# Substitutions in a nanobody against a DUF1036 domain-containing protein

The target was a DUF1036 domain-containing protein from Hyphomicrobiales.

Target sequence: MTKRFAPTVIVSFWLCATTAAEADFRMCNNTSNRVSVALAYTDGRGWLSEGWWNLRASDCETLLRGPLAAQYYYIYAMDERGGEWKGKAFMCTRDREFRIDGREDCFARGFDRTGFFEIDTGRDAKNWTVQLTDPTSTTAR

Starting nanobody, numbered sequentially rather than by an antibody scheme: QVQLQESGGGLVQAGGSLRLSCAASGSISGFSVITWYRQAPGKQREWVATMWNDGVTSYASSVEGRFTLSRDNAKNTVYLQMNSLKPEDTAVYYCNLWRSARQYWGQGTQVTVSS

Predicted structure:
């Protein structure tokens, strides 16, 4: 028997391959201001909205771990100087940390109705990073 | 529905101090972002200071070191302590609450700093 077994490769494989959660939906705050972010999407059975992530200037945050659950994601954000990132996709939100099922009857359920902007990740994306640079509206200059 | 009322403005000599109050008609405990703006005659409204829901504060460079935010959750009130006031600080000061992407404004309080 002239061959040596080197099973150490199996250990390396274990460290590299073990269920590393993909950092699949990330937000980077590419502004000079602190930002607060809400996220919404549908998993095919219902809508979900969730907030708030607070991002320091120049910081990134993973909003969702694992494979992308949807092609379309929806973001609302506000900064410390009255800037907003918003759009026309209305979701339920509230004034503290939340996880809200459904997007109907927000006011009747004691929530707010907030306009989110759409992110199209495409069908084949395994991860996505959103860069916030300029707000869509601002209260002050 | 939240209503905001500013108070504490007035006339003060340069180098003096004032404390502005922003009292809310409903709870501000939990999650609220409170922002102060000011507007001088003939100028655009400018950002002054922000207090985030986790207690982080931020200041415009023109007021940093002279102005200090604080809050009293039991009174649903935020304070802006203004020290070493300058004539350039003369403006109407507005309190603004960000509540789940809605903005609520006070009516403003006049601050006049004489030289």
């Amino acid at each position: 028997m002239t061959k040596r077994f080197a099973p150490t490769v199996i250990v390396s494989f274990w460290l590299c391959a073990t269920t590393a959660a993909e950092a699949d939906f990330r937000m980077c705050n590419n502004t000079s201001n602190r930002v607060s972010v809400a996220l919404a999407y549908t998993d095919g059975r219902g809508w979900l909205s969730e907030g708030w992530w607070n991002l320091r200037a120049s910081d990134c945050e993973t909003l969702l771990r694992g494979p992308l659950a949807a092609q379309y994601y929806y973001i609302y954000a506000m900064d410390e100087r009255g800037g907003e990132w918003k759009g026309k996709a209305f979701m339920c939100t509230r004034d503290r940390e939340f996880r809200i099922d459904g997007r109907e009857d927000c006011f009747a359920r004691g929530f707010d109705r907030t306009g989110f902007f759409e992110i199209d990740t495409g069908r084949d994306a395994k991860n996505w990073t959103v860069q916030l640079t300029d707000p869509t509206s601002t209260t002050a200059r | 529905q939240v209503q905001l009322q500013e108070s504490g403005g007035g006339l003060v000599q340069a180098g003096g101090s004032l404390r502005l109050s922003c009292a809310a008609s409903g709870s501000i405990s939990g999650f609220s972002v409170i922002t102060w703006y000011r507007q001088a005659p003939g100028k655009q409204r400018e950002w002054v200071a922000t207090m985030w829901n986790d207690g982080v504060t931020s200041y415009a460079s023109s007021v940093e070191g002279r102005f200090t935010l604080s809050r009293d959750n039991a009174k649903n009130t935020v304070y802006l302590q203004m020290n070493s006031l300058k004539p350039e600080d003369t403006a109407v000061y507005y309190c603004n609450l960000w509540r789940s992407a809605r903005q609520y404004w006070g009516q403003g309080t006049q601050v006049t700093v004489s030289s």

All structures and outcomes here were computed, so every verdict rests on prediction and none on measured affinity.

## Design 1: Arg99 to Lys, Ala101 to Ser, Arg102 to Asn

Together, these CDR3 substitutions were predicted to be severely damaging. In the starting nanobody, Arg99 formed a salt bridge with target Asp95, Ala101 lay against target Tyr76 and Thr114, and Arg102 made only marginal contact. Lysine keeps the charge but changes its geometry, and serine adds polarity beside an aromatic ring. The variant could not be placed reliably, leaving the cause unresolved, and the starting nanobody remained the working design.

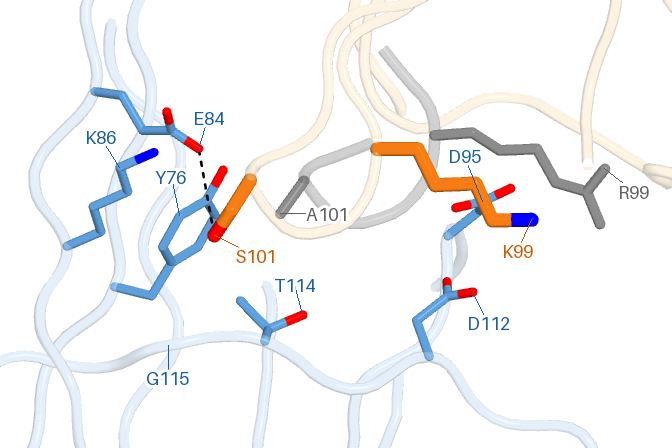
Ala101 to Ser and Arg99 to Lys near target Tyr76, Asp95 and Thr114, with old side chains gray, new ones orange and target residues blue. Here and below, any dashes link polar atoms that lie close in one sampled model; a bond that most other predictions lack is treated as absent in the text.

## Design 2: Ser58 to Lys

With lysine at CDR2 position 58, the nanobody was a far poorer predicted binder. Ser58 had hydrogen-bonded to target Glu80, which might seem to invite a positive charge, yet no dependable complex emerged. The site may lack room for so long a side chain.

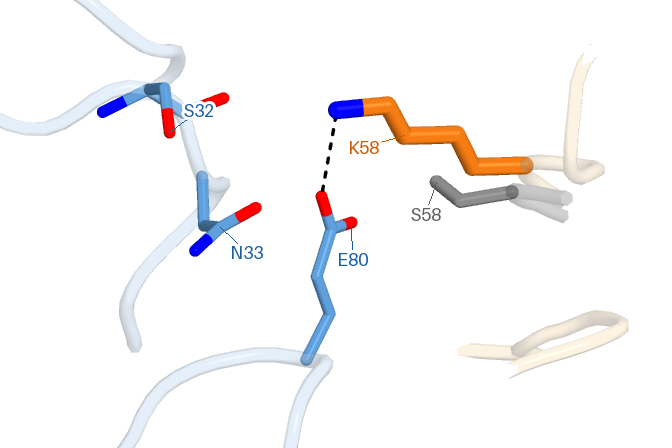
Ser58 to Lys beside target Glu80.

## Design 3: Val33 to Ile

Val33 to Ile, in CDR1, underperformed badly in silico. Valine had only grazed target Met78, and the isoleucine variant had no trustworthy binding mode. The contacts did not explain so large an effect from one added carbon.

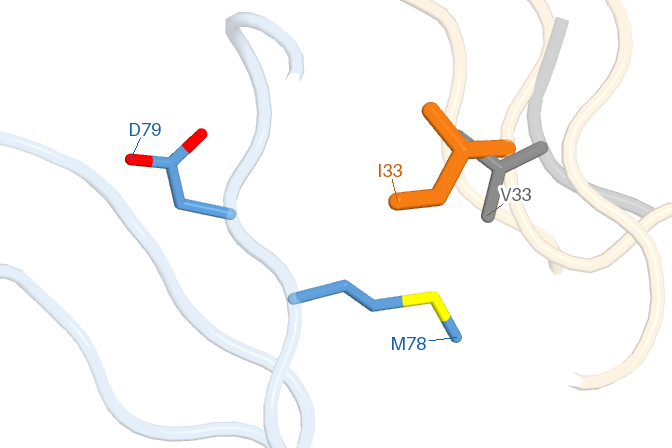
Val33 to Ile near target Met78 and Asp79.

## Design 4: Phe31 to Leu

Leucine at CDR1 position 31 was predicted to be tolerated, with no clear gain. Phe31 had rested against target Asp95 and Arg96. Leu31 instead met target Trp52, Met78 and Asp95, and formed a backbone-to-backbone hydrogen bond with Asp95. The aromatic ring therefore seemed dispensable, but the working design kept it.

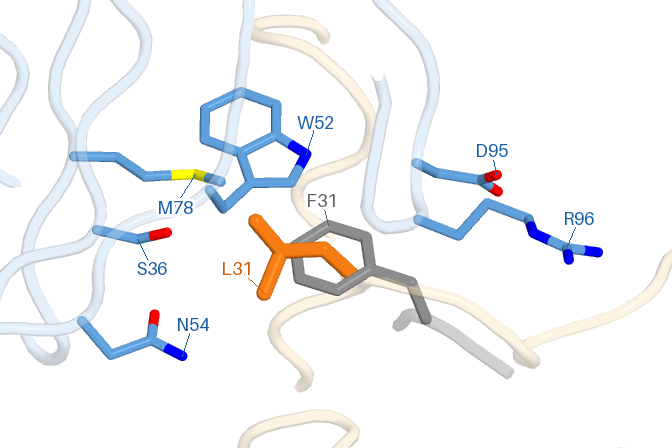
Phe31 to Leu among target Trp52, Met78, Asp95 and Arg96.

## Design 5: Val56 to Glu, Ala101 to Leu, Arg102 to Tyr

This combination was predicted to be highly damaging. Val56, in CDR2, had leaned on target Arg34, a plausible partner for glutamate. However, leucine added bulk where Ala101 met target Tyr76 and Thr114, and tyrosine removed a positive charge near target Asp112. Without a credible model of the complex, these effects could not be separated.

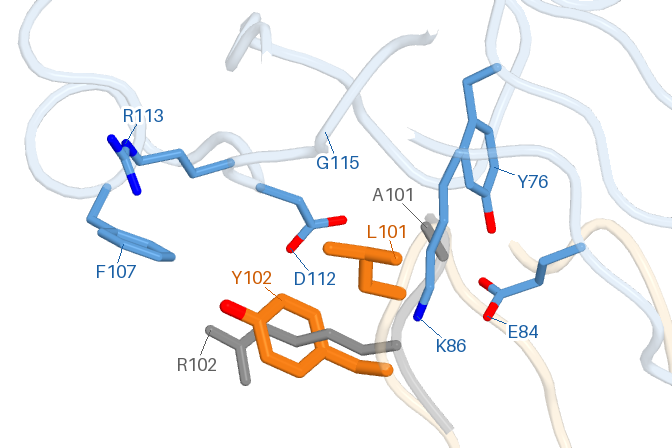
Ala101 to Leu and Arg102 to Tyr near target Tyr76, Phe107 and Asp112.

## Design 6: Val33 to Tyr

Val33 to Tyr performed about as well as the working design in silico and was not adopted. Where valine had just reached target Met78, tyrosine lay along Met78, Asp79 and Glu80 and hydrogen-bonded to the Asp79 backbone. Binder Trp52 gained a hydrogen bond to target Glu80, while binder Ser100 lost its packing against target Asp112. Gains in one place may have been offset in another.

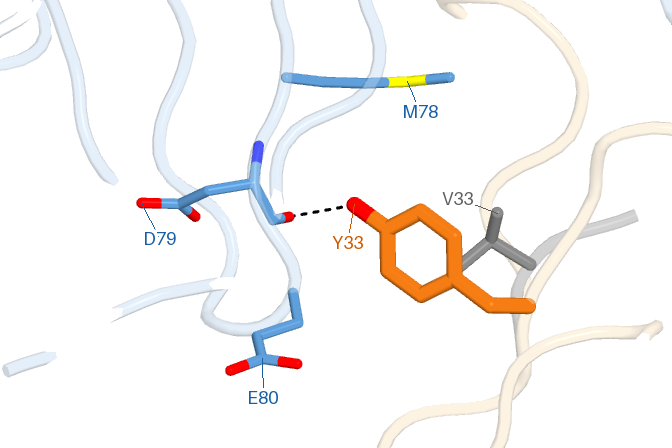
Val33 to Tyr alongside target Met78, Asp79 and Glu80.

## Design 7: Phe31 to Gln, Asp54 to Glu, Ser100 to Lys

These substitutions, spread across the CDRs, gave a much poorer predicted binder. Phe31 had contacted target Asp95 and Arg96, Asp54 had formed a salt bridge with target Arg34, and Ser100 had hydrogen-bonded to target Thr93 and Asp112. Lysine could hardly reproduce serine's short-range bonds, but the variant's placement was too uncertain to assign blame.

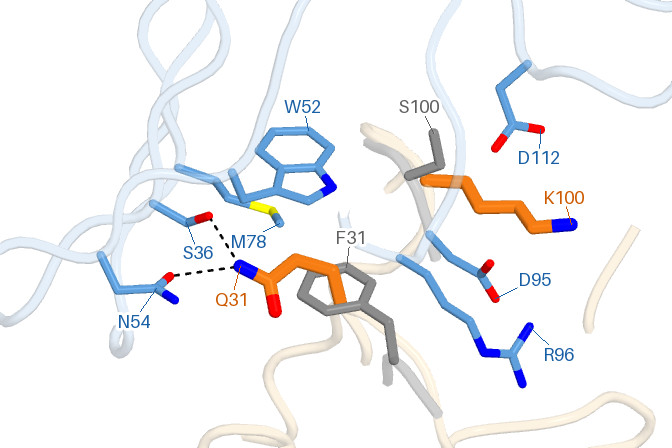
Ser100 to Lys and Phe31 to Gln near target Asp95, Arg96 and Asp112.

## Design 8: Phe31 to Arg, Arg99 to His, Ser100 to Tyr

In silico, this set fell far below the working design. All the original side chains had touched target Asp95, and no reliable complex formed once they were replaced. Histidine, shorter and mostly neutral, is a weak stand-in for the Arg99 salt bridge, and tyrosine needs much more space than serine. Either could have contributed, as could Arg31.

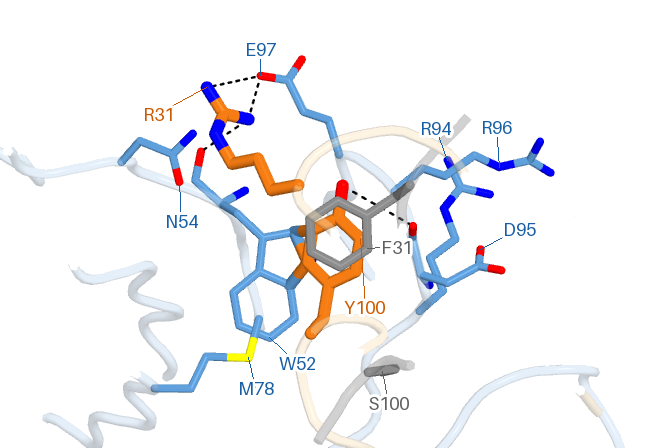
Ser100 to Tyr and Phe31 to Arg near target Arg94, Asp95 and Arg96.

## Design 9: Ser32 to Met, Val33 to Ile, Asn53 to Asp

This combination outperformed the working design in silico and replaced it. In CDR1, Ser32 had only brushed target Asp95, whereas Met32 settled against target Trp52 and Met78. Ile33 also pressed on Met78, which valine had scarcely reached. Position 53, in CDR2, had no persistent contact before or after, although neighbouring binder Trp52 gained a hydrogen bond to target Glu80.

Better coverage of a hydrophobic patch was a plausible explanation, but no substitution could be credited individually. Val33 to Ile had been very damaging alone, so its effect evidently depended on the accompanying changes.

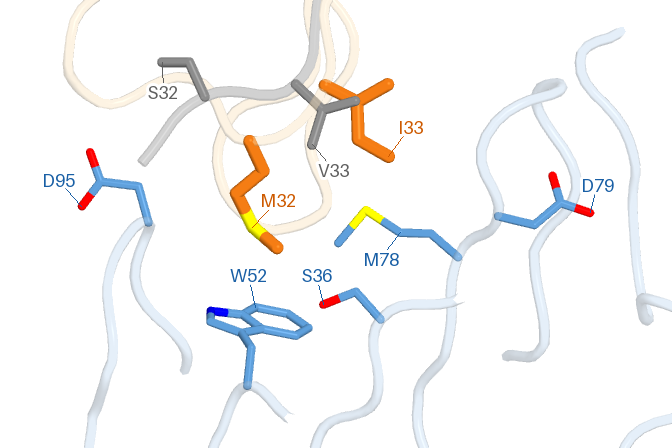
Ser32 to Met and Val33 to Ile near target Trp52, Met78 and Asp95.

## Design 10: Ser58 to Val

Valine at position 58 was predicted to be advantageous and was carried into the working design. Ser58 by now made only glancing contact with target Glu80. Val58 fitted against that residue, although binder Val56 lost its contact with target Arg34. Glutamate has a nonpolar stem beneath its charge, and compact valine probably suited it better than small serine or long lysine.

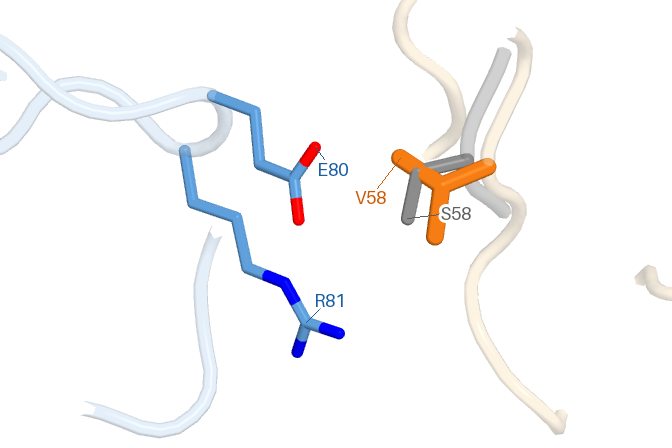
Ser58 to Val beside target Glu80 and Arg81.

## Design 11: Ser100 to His

Ser100 to His underperformed in silico. Serine had hydrogen-bonded to target Thr93, Asp112 and the Arg94 backbone. Histidine gave these up, lying instead against target Trp52, Met78 and Asp95 and bonding to the Asp95 backbone. Elsewhere, binder Arg45 gained a backbone hydrogen bond with target Arg141, and binder Trp98 met target Gly82. The new contacts apparently did not repay the loss of a small hydroxyl's polar network.

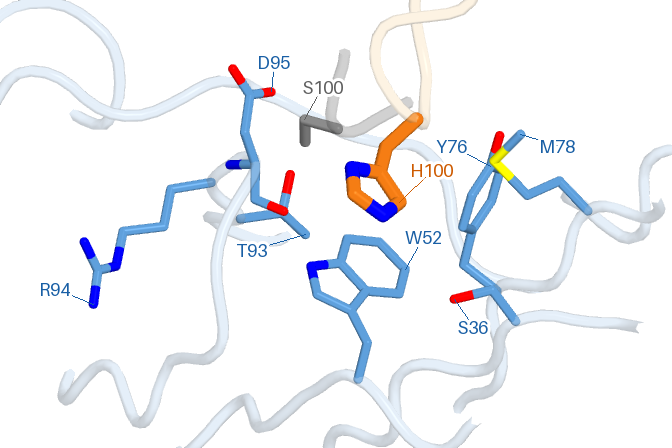
Ser100 to His among target Trp52, Met78, Thr93, Arg94 and Asp95.

## Design 12: Trp52 to Gln

Replacing the binder's CDR2 Trp52 with glutamine was predicted to be severely damaging. The indole had covered target Arg34, Val35, Ser36, Asp79 and Glu80, and the residue had hydrogen-bonded to Glu80. Glutamine can donate such a bond but offers no broad, flat surface, which probably explains why the variant found no convincing fit.

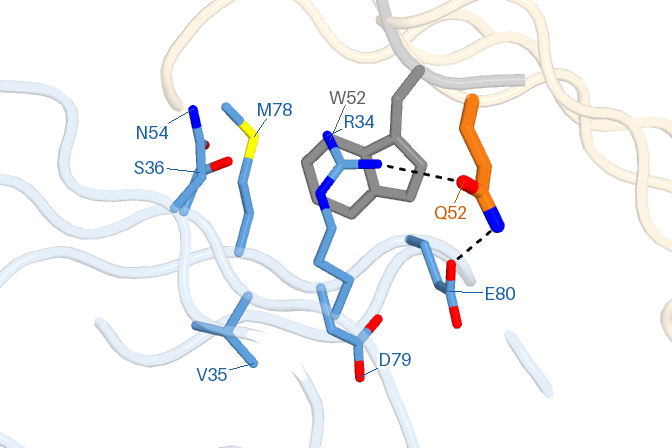
Binder Trp52 to Gln near target Arg34, Val35, Ser36, Asp79 and Glu80.

## Design 13: Asp54 to Asn, Val58 to Arg, Arg99 to His

The nanobody carrying these substitutions was a far poorer predicted binder. They removed or weakened the charges that had paired Asp54 with target Arg34 and Arg99 with target Asp95. They also put a long cation where Val58 had met target Glu80, recalling the earlier lysine. The complex could not be modelled with confidence, and any of the changes might have been responsible.

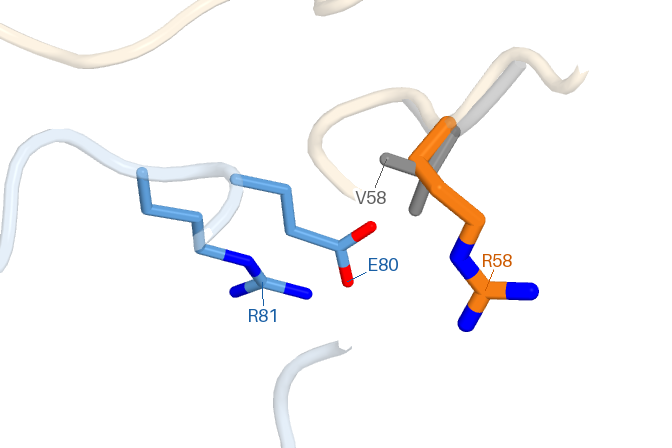
Val58 to Arg near target Glu80 and Arg81, with the variant laid onto the earlier design's pose.

## Design 14: Ile28 to Val, Gly30 to Arg, Val58 to Thr

This set underperformed by a wide margin in silico. In CDR1, position 28 had no lasting contact either way, and Arg30, like glycine, only skimmed target Asp95. Thr58 retained valine's contact with target Glu80 and added a hydrogen bond, while binder Met32 and Val56 gained contacts with target Asp95 and Arg34, respectively. These contacts did not account for the decline. Losing a flexible glycine might have strained the loop, but that was not tested separately.

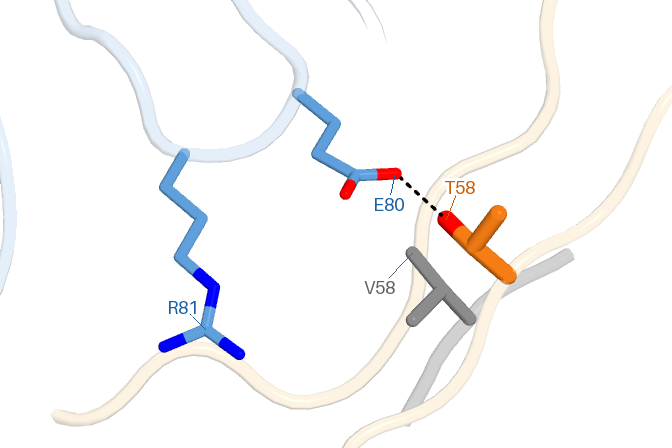
Val58 to Thr beside target Glu80 and Arg81.

## Design 15: Ile33 to Leu, Asp54 to Thr, Ser100 to Arg

Heavy damage was predicted for this combination. Leu33 sat only loosely near target Met78, where isoleucine had packed, and Thr54 lost the salt bridge to target Arg34. Arg100 touched target Asp95 but kept none of serine's hydrogen bonds. Binder Trp52 also slipped off target Val35. New contacts from framework Arg45 to target Ala140 and Arg141 apparently could not compensate for losses across the CDRs.

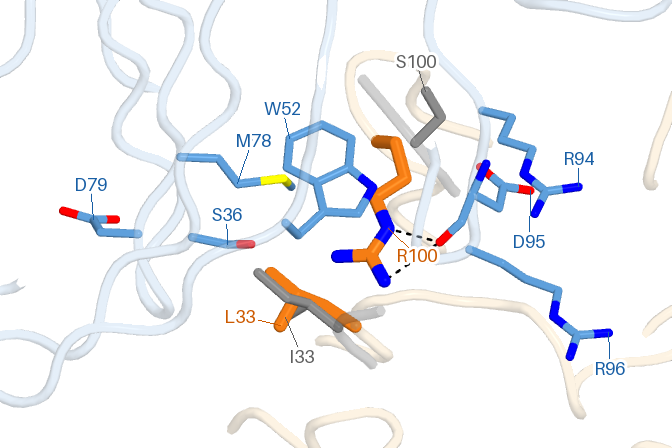
Ser100 to Arg and Ile33 to Leu near target Met78, Arg94 and Asp95.

## Design 16: Arg102 to Lys

Arg102 to Lys was predicted to be tolerated, leaving the working design unchanged. Arg102 had by this stage formed a salt bridge with target Asp112. Lysine held no consistent contact, while binder Trp98 gained one with target Gly82. That bridge thus seemed to contribute little.

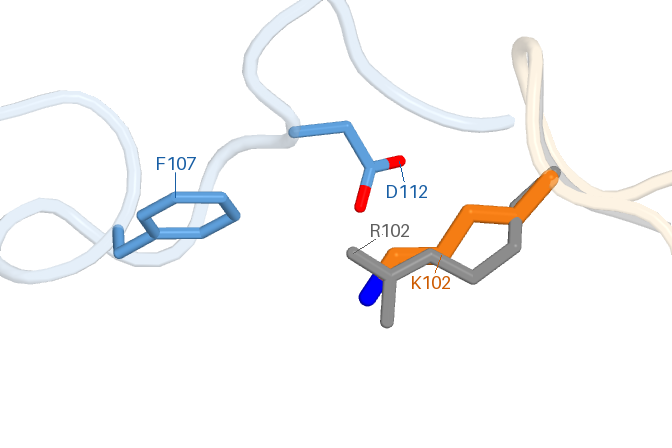
Arg102 to Lys near target Phe107 and Asp112.

## Design 17: Ile33 to Lys

Lysine at position 33 was about level with isoleucine in silico and was not kept. It exchanged packing against target Met78 for a hydrogen bond to the target Asp79 backbone, a partner tyrosine had also found. Binder Arg45 and Ser100 gained backbone hydrogen bonds with target Arg141 and Asp95, respectively, while binder Trp52 lost contact with target Val35 and Ser36. The exchanges appeared to balance.

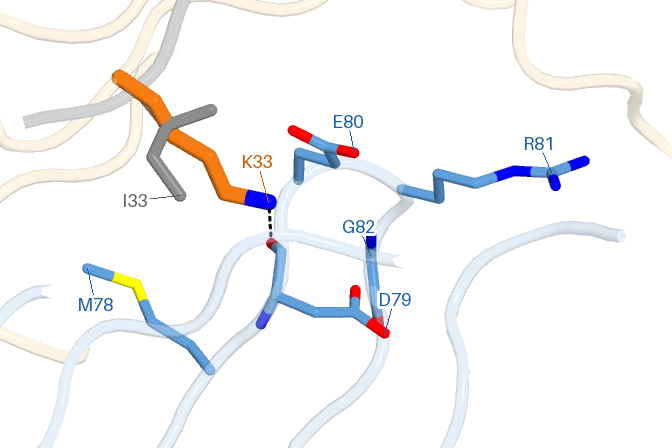
Ile33 to Lys near target Met78, Asp79 and Glu80.

## What the predictions favored

The best overall was Design 10, a far better predicted binder than the start, with a confidently modelled interface. It carried Ser32 to Met, Val33 to Ile, Asn53 to Asp and Ser58 to Val.

Final sequence: QVQLQESGGGLVQAGGSLRLSCAASGSISGFMIITWYRQAPGKQREWVATMWDDGVTVYASSVEGRFTLSRDNAKNTVYLQMNSLKPEDTAVYYCNLWRSARQYWGQGTQVTVSS

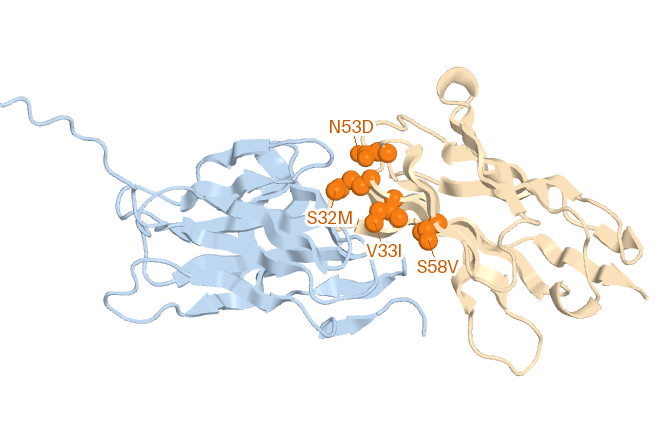
The final complex, with the target pale blue, the binder pale orange and side chains that differ from the start as orange spheres.

Single substitutions gave the clearest guidance. The predictions favored a broad aromatic at binder position 52, spanning target Arg34 to Ser36, Asp79 and Glu80. They also favored compact, nonpolar valine at 58 against target Glu80, and small, hydrogen-bonding serine at 100 beside target Thr93, Arg94 and Asp112.

Hydrophobic cover of target Trp52 and Met78 by binder Met32 and Ile33 appeared helpful, although position 33 depended on context and could also accept polar side chains. Salt bridges from binder Asp54 to target Arg34 and from binder Arg99 to target Asp95 looked worth keeping, as did small Ala101 against target Tyr76, but these positions were only changed in combinations. Binder Trp98 against target Met78 and Glu84, and framework contacts with target Glu80, Arg81, Thr139 and Ala140, persisted untested.

The predictions argued against losing the ring at binder position 52, enlarging position 100, or placing a long cation at 58 merely because a glutamate lay nearby.